Substitutions in a nanobody designed against a MarR family regulator

The starting design is a 113-residue nanobody (VHH) for which modelling finds no reliable position on its target, a MarR family DNA-binding transcriptional regulator from Anaerovirgula multivorans, possibly just one domain of it. All structures and binding effects here are inferred by computation, not observed.

Target sequence: MNLPKKPIRNLRLYIVVKAFYPCSIISFTPKTGIITGKYLKFKKIFKISIDTSLISNYNENMKTNTIISLISTIRERAHKFIMREMKERNIKGLVTSHGDILVALFKEQVLTMKDIANRIEKDKSTVTALVDKLIDIGYIKKEKDPSDNRVILVMLTEEGKKLQSNFEEISNALLSTVYKGFSEGEKEILIKSLNKIKENF

Starting nanobody: QVQLVESGGGLVQPGRSLRLSCAASGYPYGFNYMAWYRQAPGKQRELVASILGSGRINYADSVKGRFTISRDNGKNTVYLQMNSLKPEDTAVYYCNVAVNDYWGQGTQVTVSS

Residues are numbered sequentially along each chain, not by an antibody scheme. Every substitution is in the nanobody, and each step is compared with the reference, the best design so far.

What does p.Phe31Met do? This CDR1 phenylalanine has no contacts that can be assigned in the starting design.

Result: Computed binding goes down, so Phe31 stays. The variant with flexible methionine also lacks a dependable pose, leaving no contacts to explain the difference.

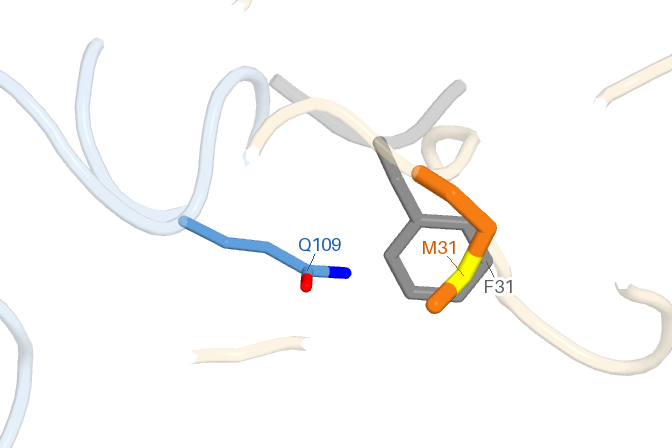
Close-up of p.Phe31Met near target Gln109, with the old side chain gray, the new one orange and target residues blue. The close-ups each come from a single predicted structure, whose polar contacts are dashed; the discussion ignores those that don't recur across predictions.

What about p.Ser54Val? Ser54, in CDR2, likewise has no known partner.

Result: The substitution is predicted to strengthen binding greatly, and the variant becomes the reference. The nanobody now takes a defined position, with CDR1 against the target's Glu108–Val110 loop. Val54 itself makes no consistent target contact, so its effect may be indirect, perhaps through the shape of CDR2.

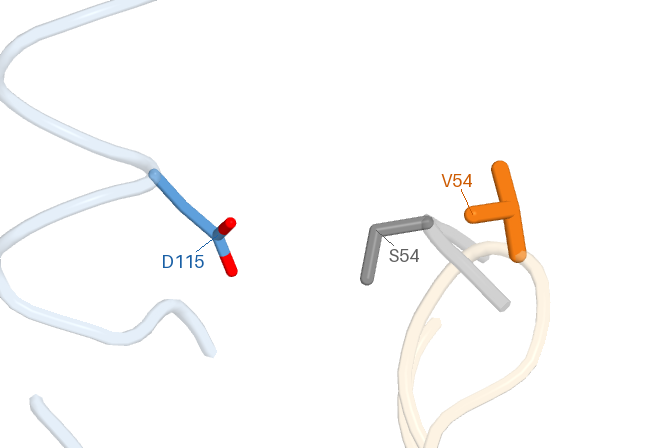
Close-up of p.Ser54Val with target Asp115.

How do p.Tyr27Leu and p.Asn32Asp fare together? In CDR1, Tyr27 hydrogen-bonds to the backbone of target Phe106 and rests against Gln109. Nanobody Asn32 touches target Glu108 and bonds to the backbone of Val110, while its own backbone bonds to Gln109.

Result: Computed binding drops sharply, and the pair is discarded. The pose becomes uncertain. Leucine lacks tyrosine's hydroxyl, and aspartate brings a negative charge beside target Glu108; either could be responsible.

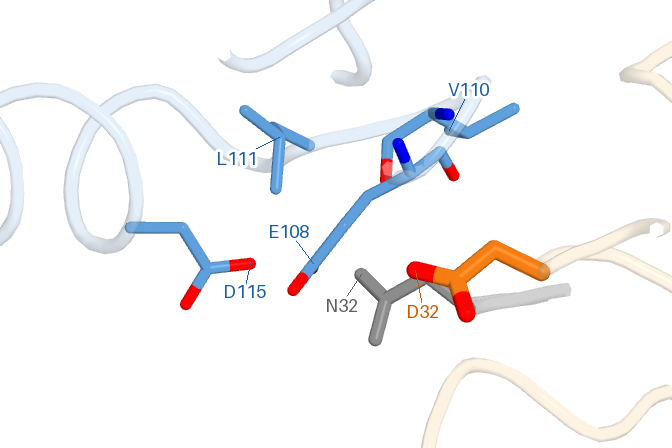
Close-up of p.Asn32Asp with target Glu108, Val110, Leu111 and Asp115.

What follows from p.Tyr27His with p.Arg56Gly? Tyr27 meets target Phe106 and Gln109, while Arg56 in CDR2 has no regular partner.

Result: The pair is predicted to weaken binding greatly and is set aside. No clear placement remains. Histidine may be too short to reach the target backbone, though glycine could also loosen CDR2.

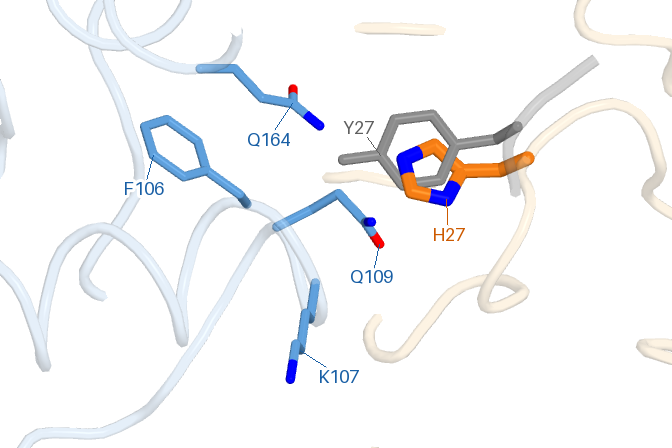
Close-up of p.Tyr27His with target Phe106, Lys107, Gln109 and Gln164.

What happens with p.Gly30Pro? The backbone of this CDR1 glycine hydrogen-bonds to target Gln109.

Result: Computed binding goes up, and Pro30 joins the reference. The backbone bond persists, although nanobody Lys75 loses a salt bridge to target Glu108. Proline may help by stiffening the loop in a shape that suits the target.

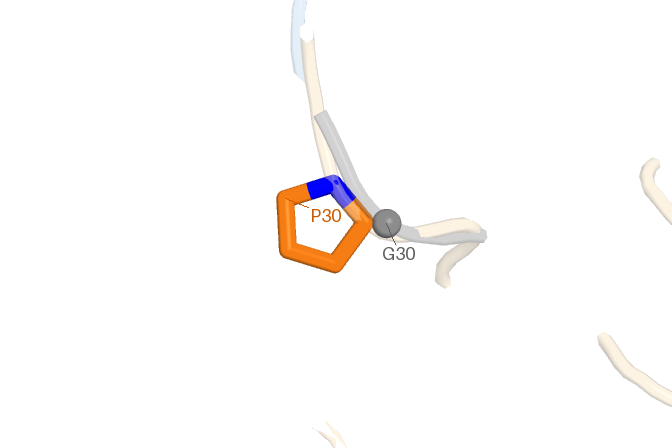
Close-up of p.Gly30Pro, with no target residue near enough to be drawn.

What is the effect of p.Asp101Glu? Asp101, in CDR3, forms a salt bridge with Lys161 on a target helix.

Result: Predicted binding is essentially unchanged, so Asp101 stays. Glutamate keeps the bridge but lies near the target's negative Glu158, and nanobody Ala98 loses contact with target Gln109. The extra length appears to offer no net benefit.

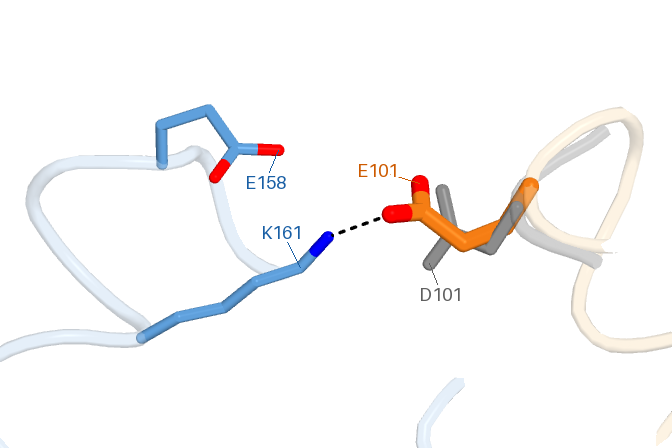
Close-up of p.Asp101Glu with target Glu158 and Lys161.

How does p.Tyr33Arg compare? This CDR1 tyrosine leans on target Val110.

Result: Computed binding holds about level, and Tyr33 is retained. Arginine still touches Val110 and adds a salt bridge to target Asp145 and a hydrogen bond to Ser147. Nanobody Val99 trades target Met155 for Pro146, while nanobody Leu47 and Asn58 lose their contacts with target Pro146 and Ser147, respectively. The gains and losses probably cancel.

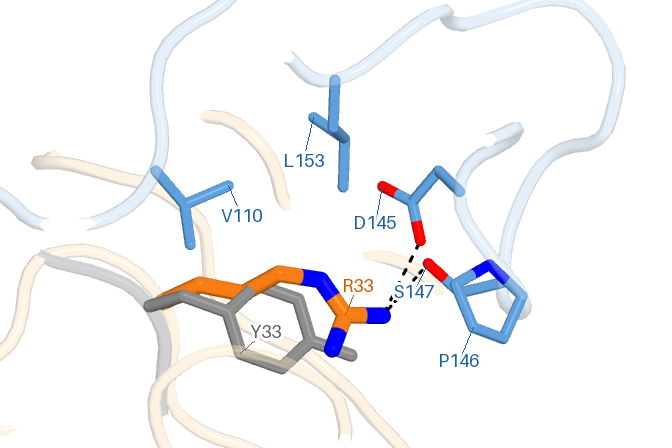
Close-up of p.Tyr33Arg with target Val110, Asp145, Pro146, Ser147 and Leu153.

What does p.Tyr27Leu do alone? Tyr27 still bonds to the target's Phe106 backbone and lies against Gln109.

Result: This single substitution is predicted to weaken binding severely and is dropped. The nanobody no longer settles in a definite position. A hydrophobic side chain is apparently not enough here: the ring, its hydroxyl or both seem to matter.

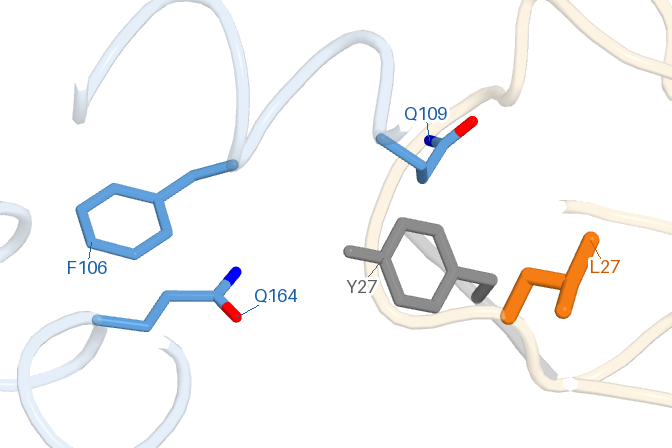
Close-up of p.Tyr27Leu laid onto the reference pose, with target Phe106, Gln109 and Gln164.

What comes of p.Pro30Tyr with p.Asn32Phe? Both original residues bond to target Gln109 through their backbones, and Asn32 also meets Glu108 and Val110.

Result: Computed binding falls steeply, so neither is kept. The placement is unresolved. Two bulky rings may crowd the target loop, and the pair also gives up proline's rigidity and asparagine's amide.

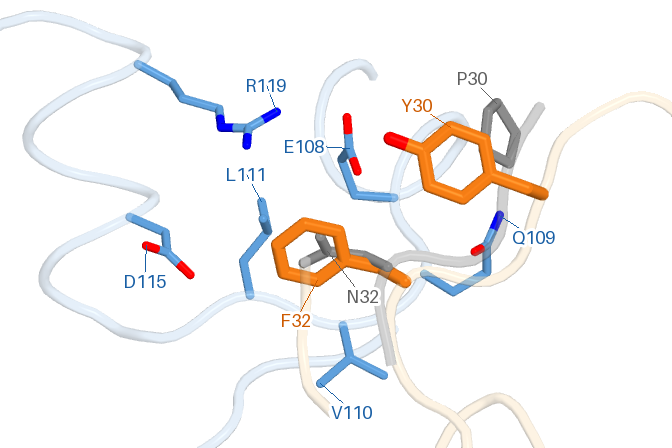
Close-up of p.Pro30Tyr and p.Asn32Phe with target Glu108, Gln109, Val110, Leu111, Asp115 and Arg119.

And p.Asn32Leu with p.Leu52Ala? Asn32 engages the target's Glu108–Val110 loop, while Leu52 in CDR2 only grazes target Val110, Thr112 and Leu153.

Result: The combination is predicted to weaken binding greatly, and the reference stands. No trustworthy pose emerges. Leucine resembles asparagine in size but its side chain cannot hydrogen-bond, a plausible cause, although shortening residue 52 may contribute.

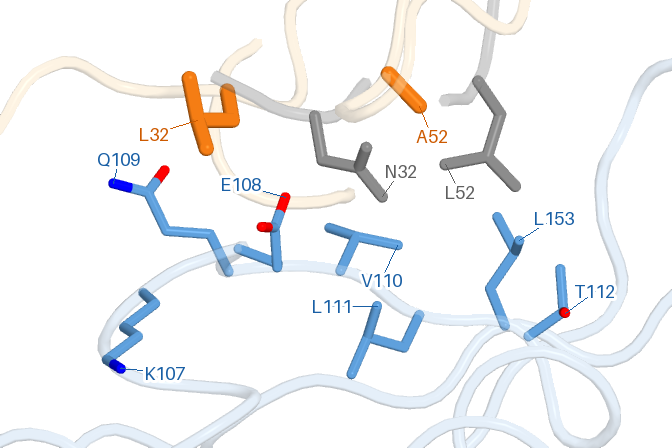
Close-up of p.Asn32Leu and p.Leu52Ala with target Lys107 through Thr112 and Leu153.

How do p.Tyr27Arg and p.Phe31His behave? Both original rings rest on target Gln109, and Tyr27 also bonds to the Phe106 backbone.

Result: Computed binding goes down by a wide margin, and both rings stay. The variant cannot be placed with confidence. More polar side chains may fit less well around Gln109, but their separate effects are unknown.

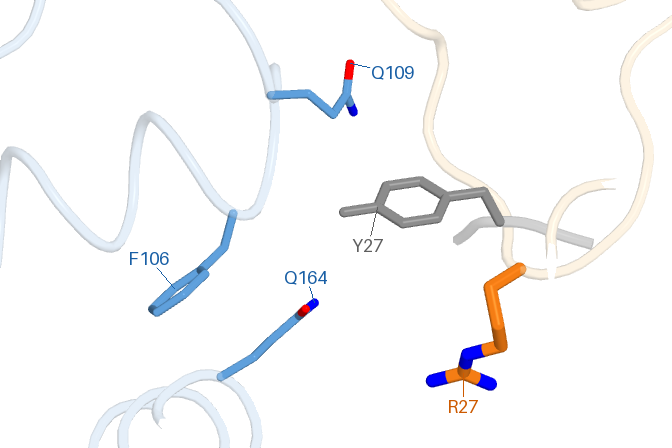
Close-up of p.Tyr27Arg laid onto the reference pose, with target Phe106, Gln109 and Gln164.

What do p.Ser50Gln and p.Val99Leu bring? Ser50 in CDR2 hydrogen-bonds to target Ser147, and Val99 in CDR3 touches target Val110 and Met155.

Result: Together they are predicted to strengthen binding, and both enter the reference. Gln50 bonds to target Asp145 as well as Ser147. Leu99 leaves Val110 and spreads over target Glu143, Pro146, Leu153 and Met155, mostly strand residues. Nanobody Asn32 gains a bond to the target's Gln109 backbone, and nanobody Arg56 exchanges contact with target Val151 for a salt bridge to Asp115. Longer reach may help at both positions, but neither can be credited alone.

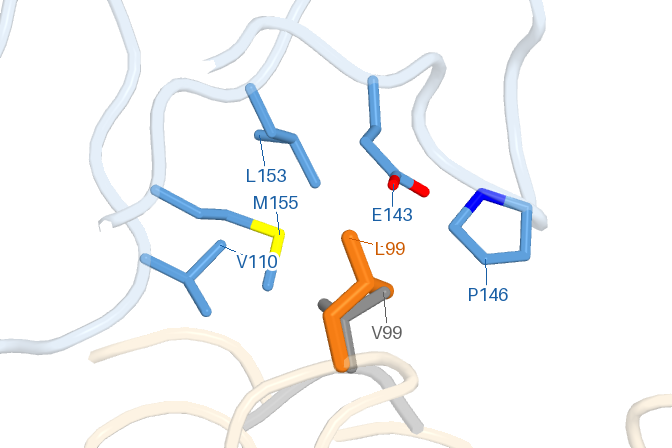
Close-up of p.Val99Leu with target Val110, Glu143, Pro146, Leu153 and Met155.

What about p.Tyr33Lys with p.Leu52Ile? Both original residues now sit against target Val110.

Result: Predicted binding is much weaker, and the pair is abandoned. Lys33 keeps that contact, but Ile52 merely brushes target Asp145 and Leu153. Also gone are the Asn32 bond to the target's Gln109 backbone, the Leu47 contact with target Pro146 and the Arg56 bridge to target Asp115. Altered packing around Val110 may shift the wider interface.

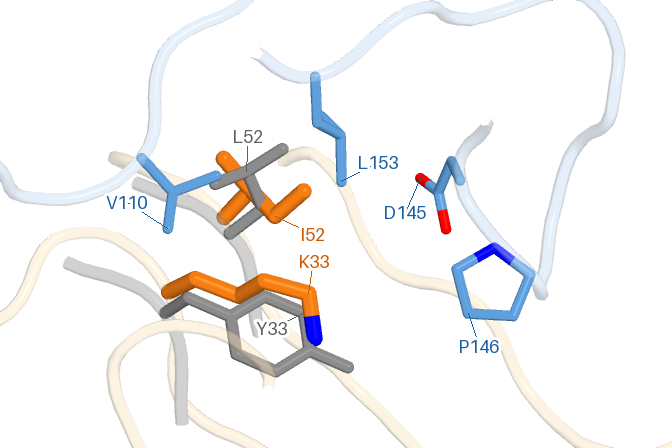
Close-up of p.Tyr33Lys and p.Leu52Ile with target Val110, Asp145, Pro146 and Leu153.

How do p.Asn32Ser and p.Gln50Ser fare? Asn32 bonds to the backbones of target Gln109 and Val110, and Gln50 to target Asp145 and Ser147.

Result: Computed binding goes down, so both amides remain. Ser32 still bonds to the target loop, now at the Glu108 and Val110 backbones, but Ser50 hardly reaches Ser147. Nanobody Asp101 is no longer close to the like charge of target Glu158, evidently too little compensation. The lost bonds at position 50 are a likely cause, though Ser32 may share it.

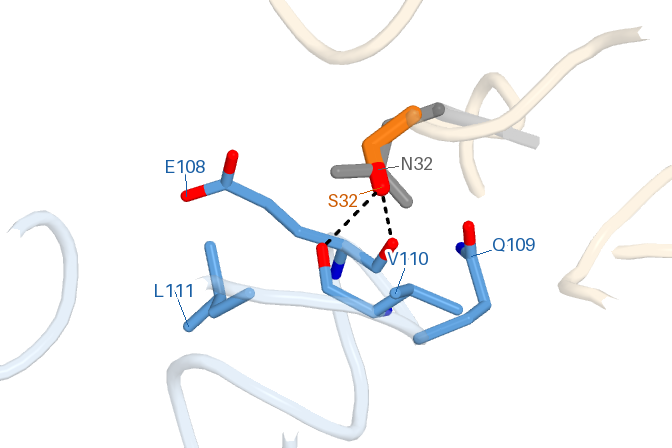
Close-up of p.Asn32Ser with target Glu108, Gln109, Val110 and Leu111.

What does p.Gln50Arg do? Gln50 hydrogen-bonds to target Asp145 and Ser147.

Result: There is no appreciable change in computed binding, and Gln50 is kept. Arginine forms a salt bridge with Asp145 and retains the Ser147 bond. Reaching both partners seems to matter more than charge.

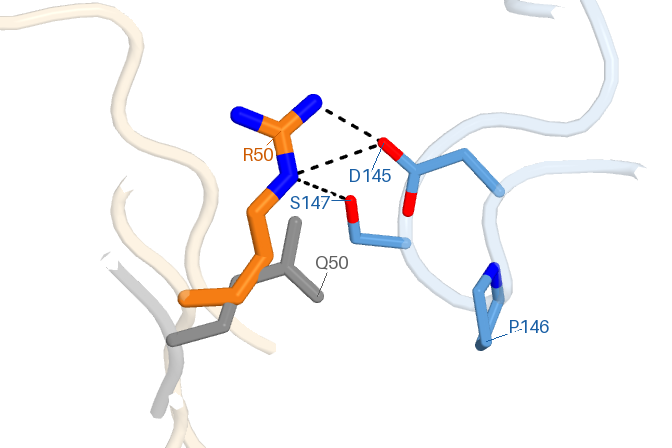
Close-up of p.Gln50Arg with target Asp145, Pro146 and Ser147.

The best design overall carries p.Gly30Pro, p.Ser50Gln, p.Ser54Val and p.Val99Leu. It is predicted to bind far more strongly than the start, with moderate confidence in the modelled interface.

Final nanobody: QVQLVESGGGLVQPGRSLRLSCAASGYPYPFNYMAWYRQAPGKQRELVAQILGVGRINYADSVKGRFTISRDNGKNTVYLQMNSLKPEDTAVYYCNVALNDYWGQGTQVTVSS

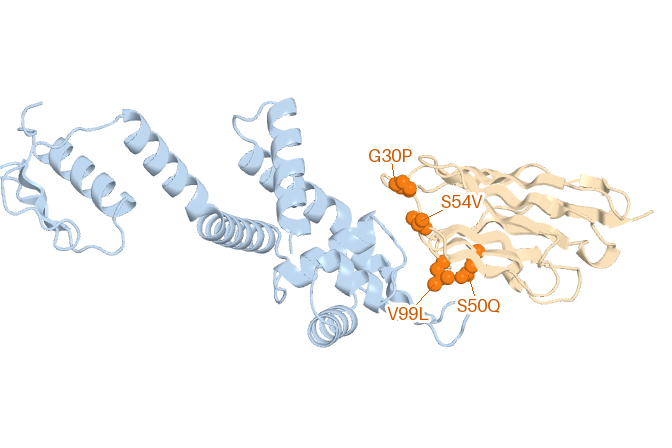
The whole final complex, with the target pale blue, the nanobody pale orange and side chains that differ from the start as orange spheres.

What does this target want from a binder? The predictions favor a CDR1 fitted to target Phe106–Val110, with tyrosine at 27, rigid proline at 30, phenylalanine at 31 and a compact, neutral hydrogen-bonding residue, preferably asparagine, at 32. Nanobody Tyr33 and Leu52 cover target Val110, with arginine tolerated at 33. Valine is favored at 54 despite making no lasting contact.

Elsewhere, the modelled interface suits a long polar side chain at 50 for target Asp145 and Ser147, leucine at 99 over target Leu153 and Met155, and an acid at 101 for target Lys161. The predictions argue against replacing Tyr27 and, from paired substitutions only, against acidic or hydrophobic residues at 32 and against changing 33 and 52 together. Added salt bridges to target Asp145 bring no computed gain.